Mutations in a nanobody designed against Mini-ribonuclease 3

The target was Mini-ribonuclease 3 from Thermosynechococcus vestitus. Its binding site was a largely helical surface that combined hydrophobic side chains with polar and charged ones. The binder was a nanobody (VHH) of 124 residues. All structures and binding effects were model predictions, and experiments might show otherwise.

Target sequence: MLDFGELLPLQPPTIPAHQLPPAALAYFGDAVYELFIRLLFLTPPQRINAYHRQVVAHVRAESQARYMDFLWEYCTETERSIFRQGRNAAADGPKRVAAKIYRQATGFEALLGYLYLTNPQRLQEIFQLLAGHIRSEVENKTHAAESPSEM

Starting nanobody: EVQLLESGGGEVQPGGSLRLSCAASGFTVSSRYMSWYRQAPGKQREWVSTITPSGLAGYAESVKGRFTISRDNAKNTLYLQMSSLRAEDTAVYYCATQPPSNSLYRLVQGPDYWGQGTLVTVKP

Structure prediction before any mutation:
Amino acid sequence: MLDFGELLPLQPPTIPAHQLPPAALAYFGDAVYELFIRLLFLTPPQRINAYHRQVVAHVRAESQARYMDFLWEYCTETERSIFRQGRNAAADGPKRVAAKIYRQATGFEALLGYLYLTNPQRLQEIFQLLAGHIRSEVENKTHAAESPSEM
Amino acid sequence: EVQLLESGGGEVQPGGSLRLSCAASGFTVSSRYMSWYRQAPGKQREWVSTITPSGLAGYAESVKGRFTISRDNAKNTLYLQMSSLRAEDTAVYYCATQPPSNSLYRLVQGPDYWGQGTLVTVKP
């Protein structure tokens, strides 16, 4: 991922990311994660309804919780701390069963928001591993890479 | 020019081990995302493992704990150490990479450059 200023023509926040409220990091991280998922499924081109359904399937809280479980073993202790802060800040959920999943998803989003602001290169590597994981779970998702033996 | 040449495939009994090698030229293996993919007969190519420029190694759930990706920068070679092999691991294994990129879009597109593949057969 590019330096923050090169990716977006905005100045980075003037306050250190670890001083931002965990709920704000999660709210910001939701957009970061949505961007990643939309990019992951942008190619090959699909009809817009199919594209939308894929994005929805992968941005819902249940999927985010599963992906956080996949990422957990790769996280540093600092990253795990940020996740817990986001999870703990998400005390309000729609239902008790959904509340556990919702908290996991909020922690996941806080982590991604944190990394976007503090270590975009690390986020890039995390997203690469997550992309591999998601593609390996999706039965029919092989882009142009299924034809590289012809090159 | 980027070239990738796999070796080390062969036949093995269940529970056995193999080490695959991928000799790279035209770039330095530590400068790129280096990956192993595999394709079983009649199936789509699937991701197996990636090692990042910083050395972070990730694995598909189906191989986690049994396979280890590594690299030797002096030999400019990528490795896949496979152990506890199972019949479902039978596939052609491909070494793959992509150009360095600062774009998230380019990173999520996956590899552009592929080796010819090396066959691993785990006898039933």
């Amino acid at each position: 991922m590019l330096d923050f200023g090169e990716l977006l023509p905005l100045q980075p926040p003037t306050i250190p990311a670890h001083q931002l409220p965990p709920a704000a990091l999660a709210y910001f991280g939701d957009a970061v994660y949505e961007l990643f998922i939309r990019l992951l499924f942008l190619t090959p081109p699909q009809r817009i309804n199919a594209y939308h359904r894929q994005v929805v399937a992968h941005v819902r809280a249940e999927s985010q919780a599963r992906y956080m479980d996949f990422l957990w073993e790769y996280c540093t202790e600092t990253e795990r701390s940020i996740f817990r802060q986001g999870r703990n800040a998400a005390a309000d959920g729609p239902k008790r069963v959904a509340a556990k999943i919702y908290r996991q998803a909020t922690g996941f989003e806080a982590l991604l928001g944190y990394l976007y602001l503090t270590n975009p290169q690390r986020l890039q590597e995390i997203f690469q591993l997550l992309a591999g994981h998601i593609r390996s779970e999706v039965e029919n998702k092989t882009h142009a890479a299924e034809s590289p033996s012809e090159m | 020019e980027v070239q990738l040449l796999e070796s080390g495939g062969g036949e093995v009994q269940p529970g056995g081990s193999l080490r695959l090698s991928c000799a790279a030229s035209g770039f330095t293996v530590s400068s790129r995302y280096m990956s192993w993919y595999r394709q079983a007969p009649g199936k789509q190519r699937e991701w197996v493992s990636t090692i990042t420029p910083s050395g972070l190694a990730g694995y598909a759930e189906s191989v986690k704990g049994r396979f280890t990706i590594s690299r030797d920068n002096a030999k400019n070679t990528l490795y896949l150490q496979m152990s506890s092999l199972r019949a479902e691991d039978t596939a052609v294994y491909y070494c793959a990479t992509q150009p360095p990129s600062n774009s998230l879009y380019r990173l999520v597109q996956g590899p552009d450059y592929w080796g010819q593949g090396t066959l691993v057969t785990v006898k039933p």

Residues were numbered sequentially along each chain, without an antibody numbering scheme. All mutations were in the nanobody, whose binding loops are called CDR1, CDR2 and CDR3. Each variant was made from, and compared with, the best design so far.

1. L56W enlarged a CDR2 leucine that lay against target Y74 and L129. With this mutation, predicted binding held steady, and leucine was kept. The tryptophan rested on target T76 and R122 instead, which suggested that the larger ring had exchanged one patch for another of similar value.

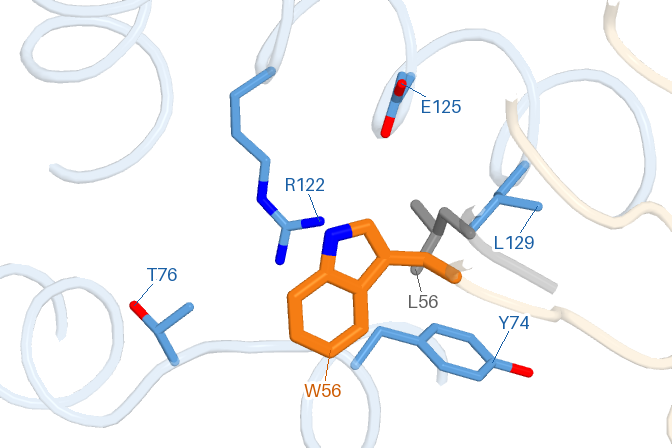
L56W, with the old side chain in gray, the new one in orange, and target Y74, T76, R122, E125 and L129 in blue. Throughout, dashed lines are the polar contacts of just the one model drawn; the text counts only contacts that most of the models share.

2. L107I changed the branching of a CDR3 side chain that touched target Q124. The modelled complex seemed about as tightly bound, and the mutation was not adopted. Isoleucine reached both Q124 and Q128 of the target, while binder Y105 lost contact with target L39 and T43. Either aliphatic shape appeared acceptable beside these glutamines.

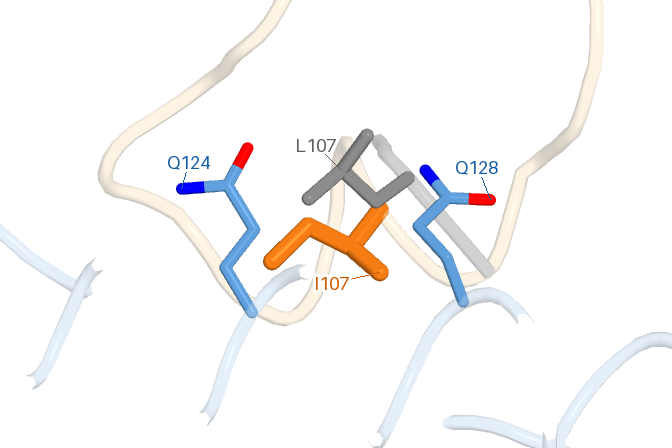
L107I beside target Q124 and Q128.

3. S54R replaced a CDR2 serine that hydrogen-bonded to target E125 through both backbone and side chain. The nanobody's hold was predicted to stay about the same, so serine remained. Arginine formed a salt bridge with E125 and leaned on target Q121, but it also approached the positively charged target R122. Repulsion there, together with the loss of the serine's hydrogen bonds, may have cancelled the benefit of the salt bridge.

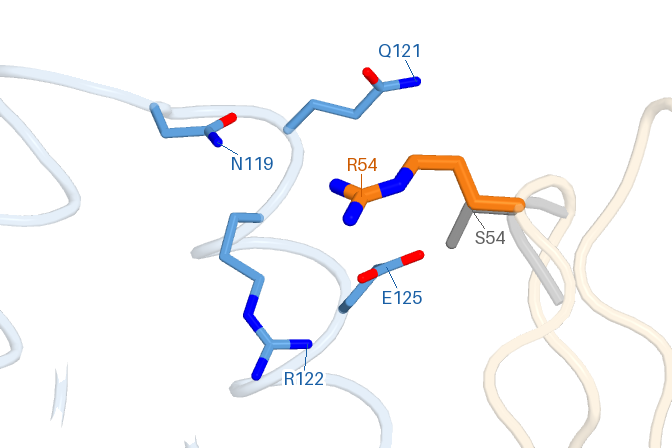
S54R with target N119, Q121, R122 and E125.

4. Y33H put a smaller ring at a CDR1 position that rested on target E125 and Q128. Computed binding was essentially unchanged from the best design so far, and tyrosine was retained. Histidine touched the same residues, so a smaller polar aromatic side chain apparently covered this surface adequately.

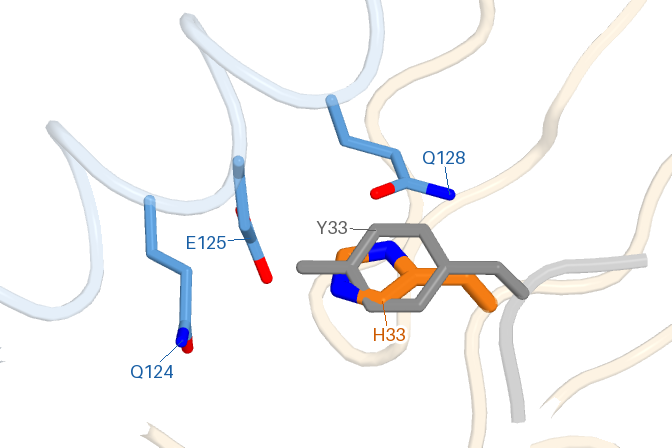
Y33H with target Q124, E125 and Q128.

5. Y59F removed the hydroxyl from a CDR2 tyrosine whose backbone hydrogen-bonded to target Y74. In the model, the target was engaged about as well as before, and the mutation was set aside. Phenylalanine preserved the hydrogen bond, as expected for a main-chain interaction, and the hydroxyl seemed dispensable.

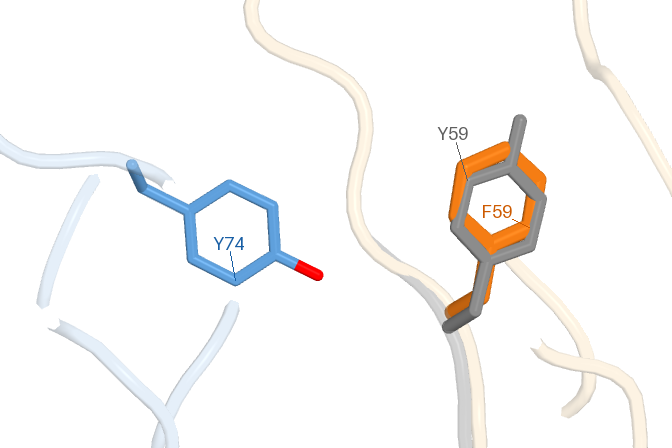
Y59F beside target Y74.

6. V108T altered a CDR3 valine that nestled against target F36, L39 and L40 while its backbone hydrogen-bonded to target R135. With threonine, predicted binding weakened, and valine stayed. The new residue kept all of these contacts. Threonine has nearly the shape of valine but carries a hydroxyl in place of a methyl, so the likely cost was burying a polar group on a hydrophobic patch.

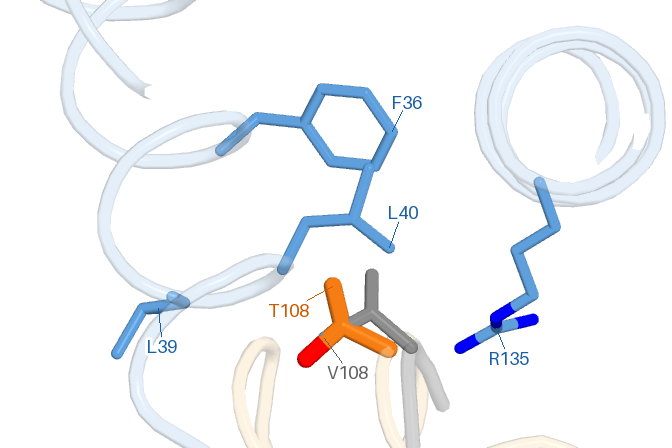
V108T with target F36, L39, L40 and R135.

7. Q98R, V108L and Q109N were introduced together in CDR3. Q98 had hydrogen-bonded to target Q128 and Q109 to target T43, while V108 occupied the hydrophobic patch. The modelled complex seemed more loosely bound, and none of the mutations was kept. R98 and N109 lost those hydrogen bonds and only grazed the target. L108 retained contact with target F36, L39 and R135 but not L40. Both the lost polar contacts and the altered fit could have contributed, and their effects could not be separated.

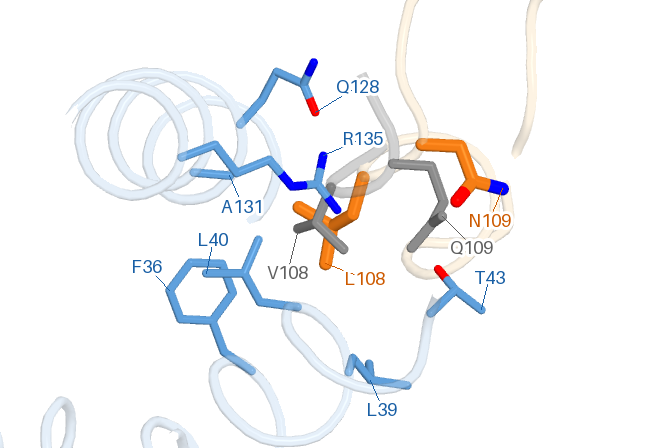
V108L and Q109N with target F36, L39, L40, T43, Q128, A131 and R135.

8. V108W placed a bulky aromatic residue where valine had met target F36, L39 and L40. The nanobody's hold was predicted to loosen greatly, and valine again remained. The tryptophan could not be placed reliably, so its contacts were unknown. The patch probably had too little room for an indole ring, which implied that size mattered here as well as hydrophobicity.

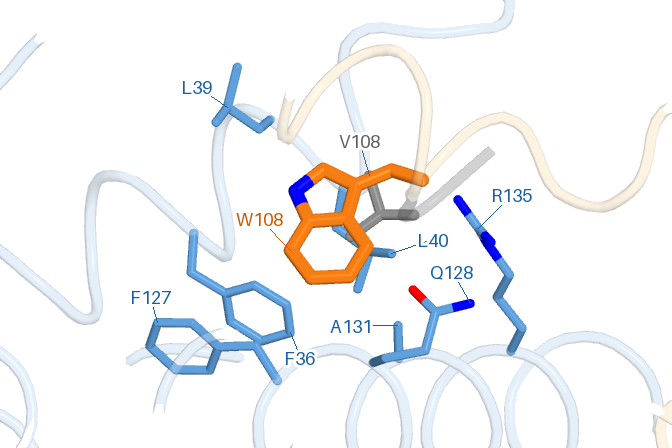
V108W with target F36, L39, L40, F127, Q128, A131 and R135.

9. G110P replaced a CDR3 glycine that only brushed target R135. Computed binding improved, and this variant became the best design so far. Proline lay against R135, and the backbone of binder L107 gained a hydrogen bond to target Q128. Binder V108 picked up target A131 while losing L39. The proline ring may have helped both by adding contact surface and by restricting a flexible stretch of the loop.

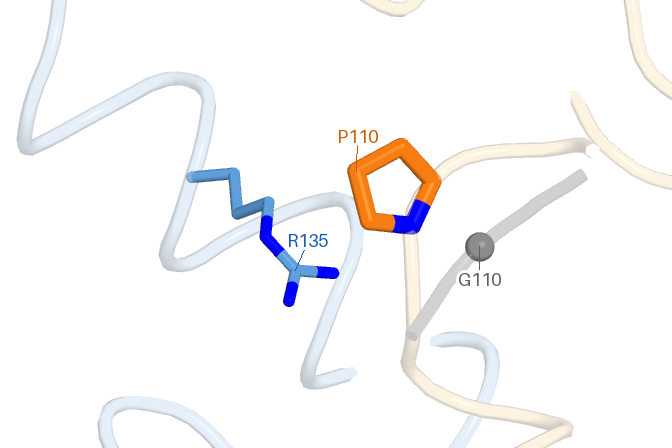
G110P beside target R135.

10. Q109N, this time alone, shortened the CDR3 side chain that hydrogen-bonded to target T43. In the model, the target was engaged less well than by the best design so far, and the variant was dropped. Asparagine still bonded to T43, but binder Y105 lost its hydrogen bond and packing with that residue, and the bond from binder L107 to target Q128 disappeared. The shorter side chain may have reached its partner at the expense of its neighbours' positions.

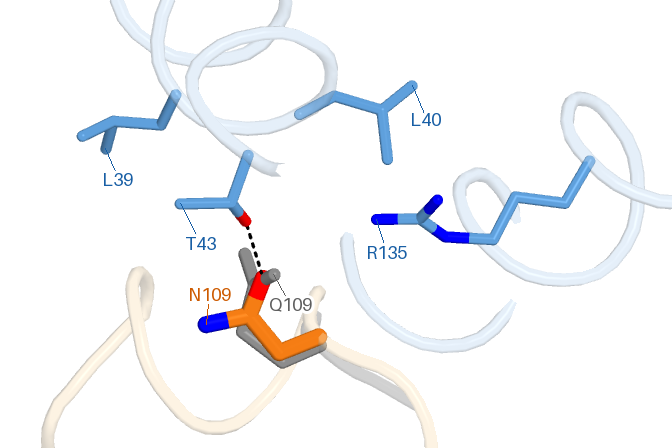
Q109N with target L39, L40, T43 and R135.

11. S103N, R106L and Q109N were combined in CDR3. S103 had made marginal contact with target M1, D3 and Q124, R106 had no consistent partner, and Q109 bonded to target T43. With these mutations, predicted binding improved, and all three were carried forward alongside G110P. N103 only skimmed M1 and Q124, L106 made no lasting contact, and N109 kept the T43 bond. Because Q109N alone had been unfavourable in the same background, the gain presumably depended on one or both of the other mutations. The contacts did not explain it.

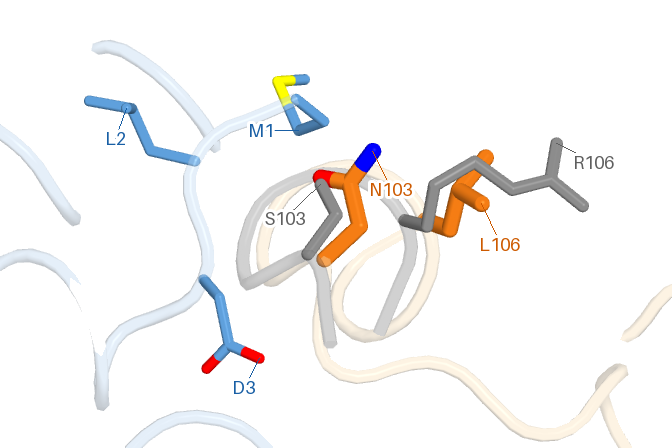
S103N and R106L with target M1, L2 and D3.

12. N102S shortened a CDR3 residue that lightly touched target L2, D3 and Q124. The modelled complex seemed about as tightly bound, and asparagine was kept. The serine's backbone hydrogen-bonded to the backbone of target L2. A bond so close to the chain's end, which may be mobile, perhaps added little.

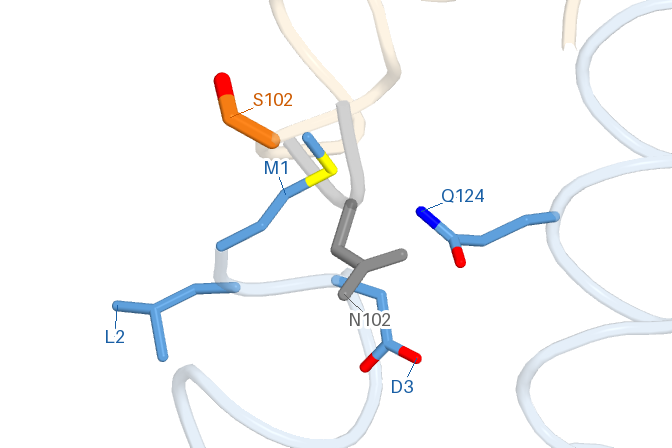
N102S with target M1, L2, D3 and Q124.

13. R32Y replaced a CDR1 arginine that had no persistent contact with the target. The nanobody's hold was predicted to tighten, and the mutation joined the best design so far. Tyrosine also lacked a steady partner. Elsewhere, binder K43 and L104 gained contact with target H143 and F36, respectively, and binder K64 no longer lay against target E73. An indirect effect on loop shape or charge was possible, but no direct contact accounted for the gain.

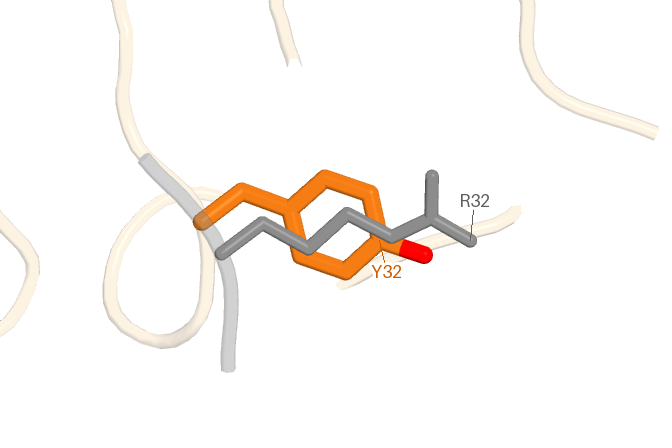
R32Y, with no target residue near enough to be drawn.

14. N109E introduced a negative charge at the CDR3 position that hydrogen-bonded to target T43. Computed binding was much weaker than for the best design so far, and asparagine remained. Glutamate still bonded to T43, so that contact did not explain the loss. One possibility was that a carboxylate was costly to strip of water beside the hydrophobic patch, particularly as it formed no salt bridge with nearby target R135.

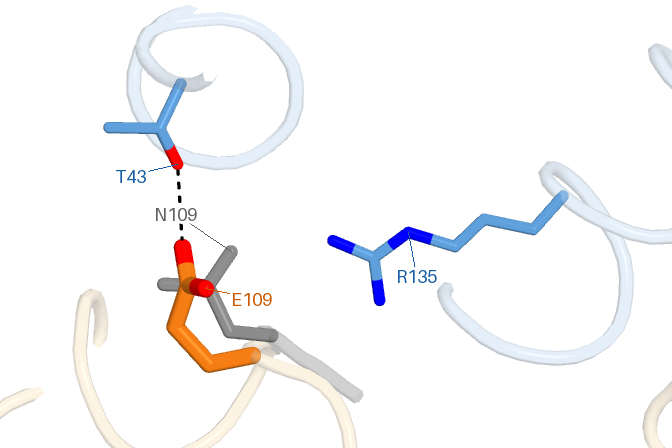
N109E with target T43 and R135.

The best design overall was variant 13, which carried R32Y, S103N, R106L, Q109N and G110P. It was predicted to bind far better than the starting nanobody, and its interface was modelled with confidence.

Final nanobody: EVQLLESGGGEVQPGGSLRLSCAASGFTVSSYYMSWYRQAPGKQREWVSTITPSGLAGYAESVKGRFTISRDNAKNTLYLQMSSLRAEDTAVYYCATQPPSNNLYLLVNPPDYWGQGTLVTVKP

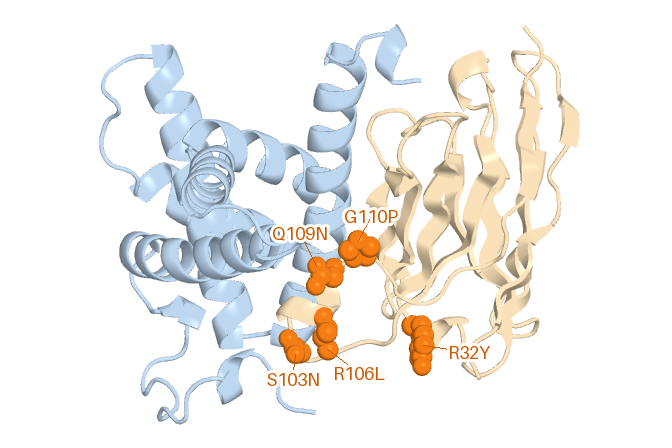
The whole final complex, with the target in pale blue, the nanobody in pale orange and the side chains that differ from the start as orange spheres.

Taken together, the predictions favoured a binder that covered the target's hydrophobic surface with CDR3. Binder L104 met target F4, F36, L39 and F127, binder Y105 met L39, L42 and T43, and binder V108 met F36, L39, L40 and A131. Position 108 was best served by a small nonpolar side chain, position 109 by a neutral amide bonded to target T43, and position 110 by proline against target R135. Asparagine at 109 was favoured only in the company of N103 and L106, and tyrosine was preferred to arginine at 32 despite lacking a steady contact.

On the polar side of the modelled interface, binder T52 and S54 hydrogen-bonded to target E125 and binder Q98 to target Q128, with the ring of binder Y33 lying on both target residues. Binder T50 and L56 covered target L129, and framework W47 rested on target G132, H133 and S136. The substitutions tried at binder positions 33, 54, 56, 59, 102 and 107 were tolerated without a predicted gain, even when they added a salt bridge or hydrogen bond. The predictions argued against a polar side chain at 108, and most strongly against a very bulky one there or a negative charge at 109.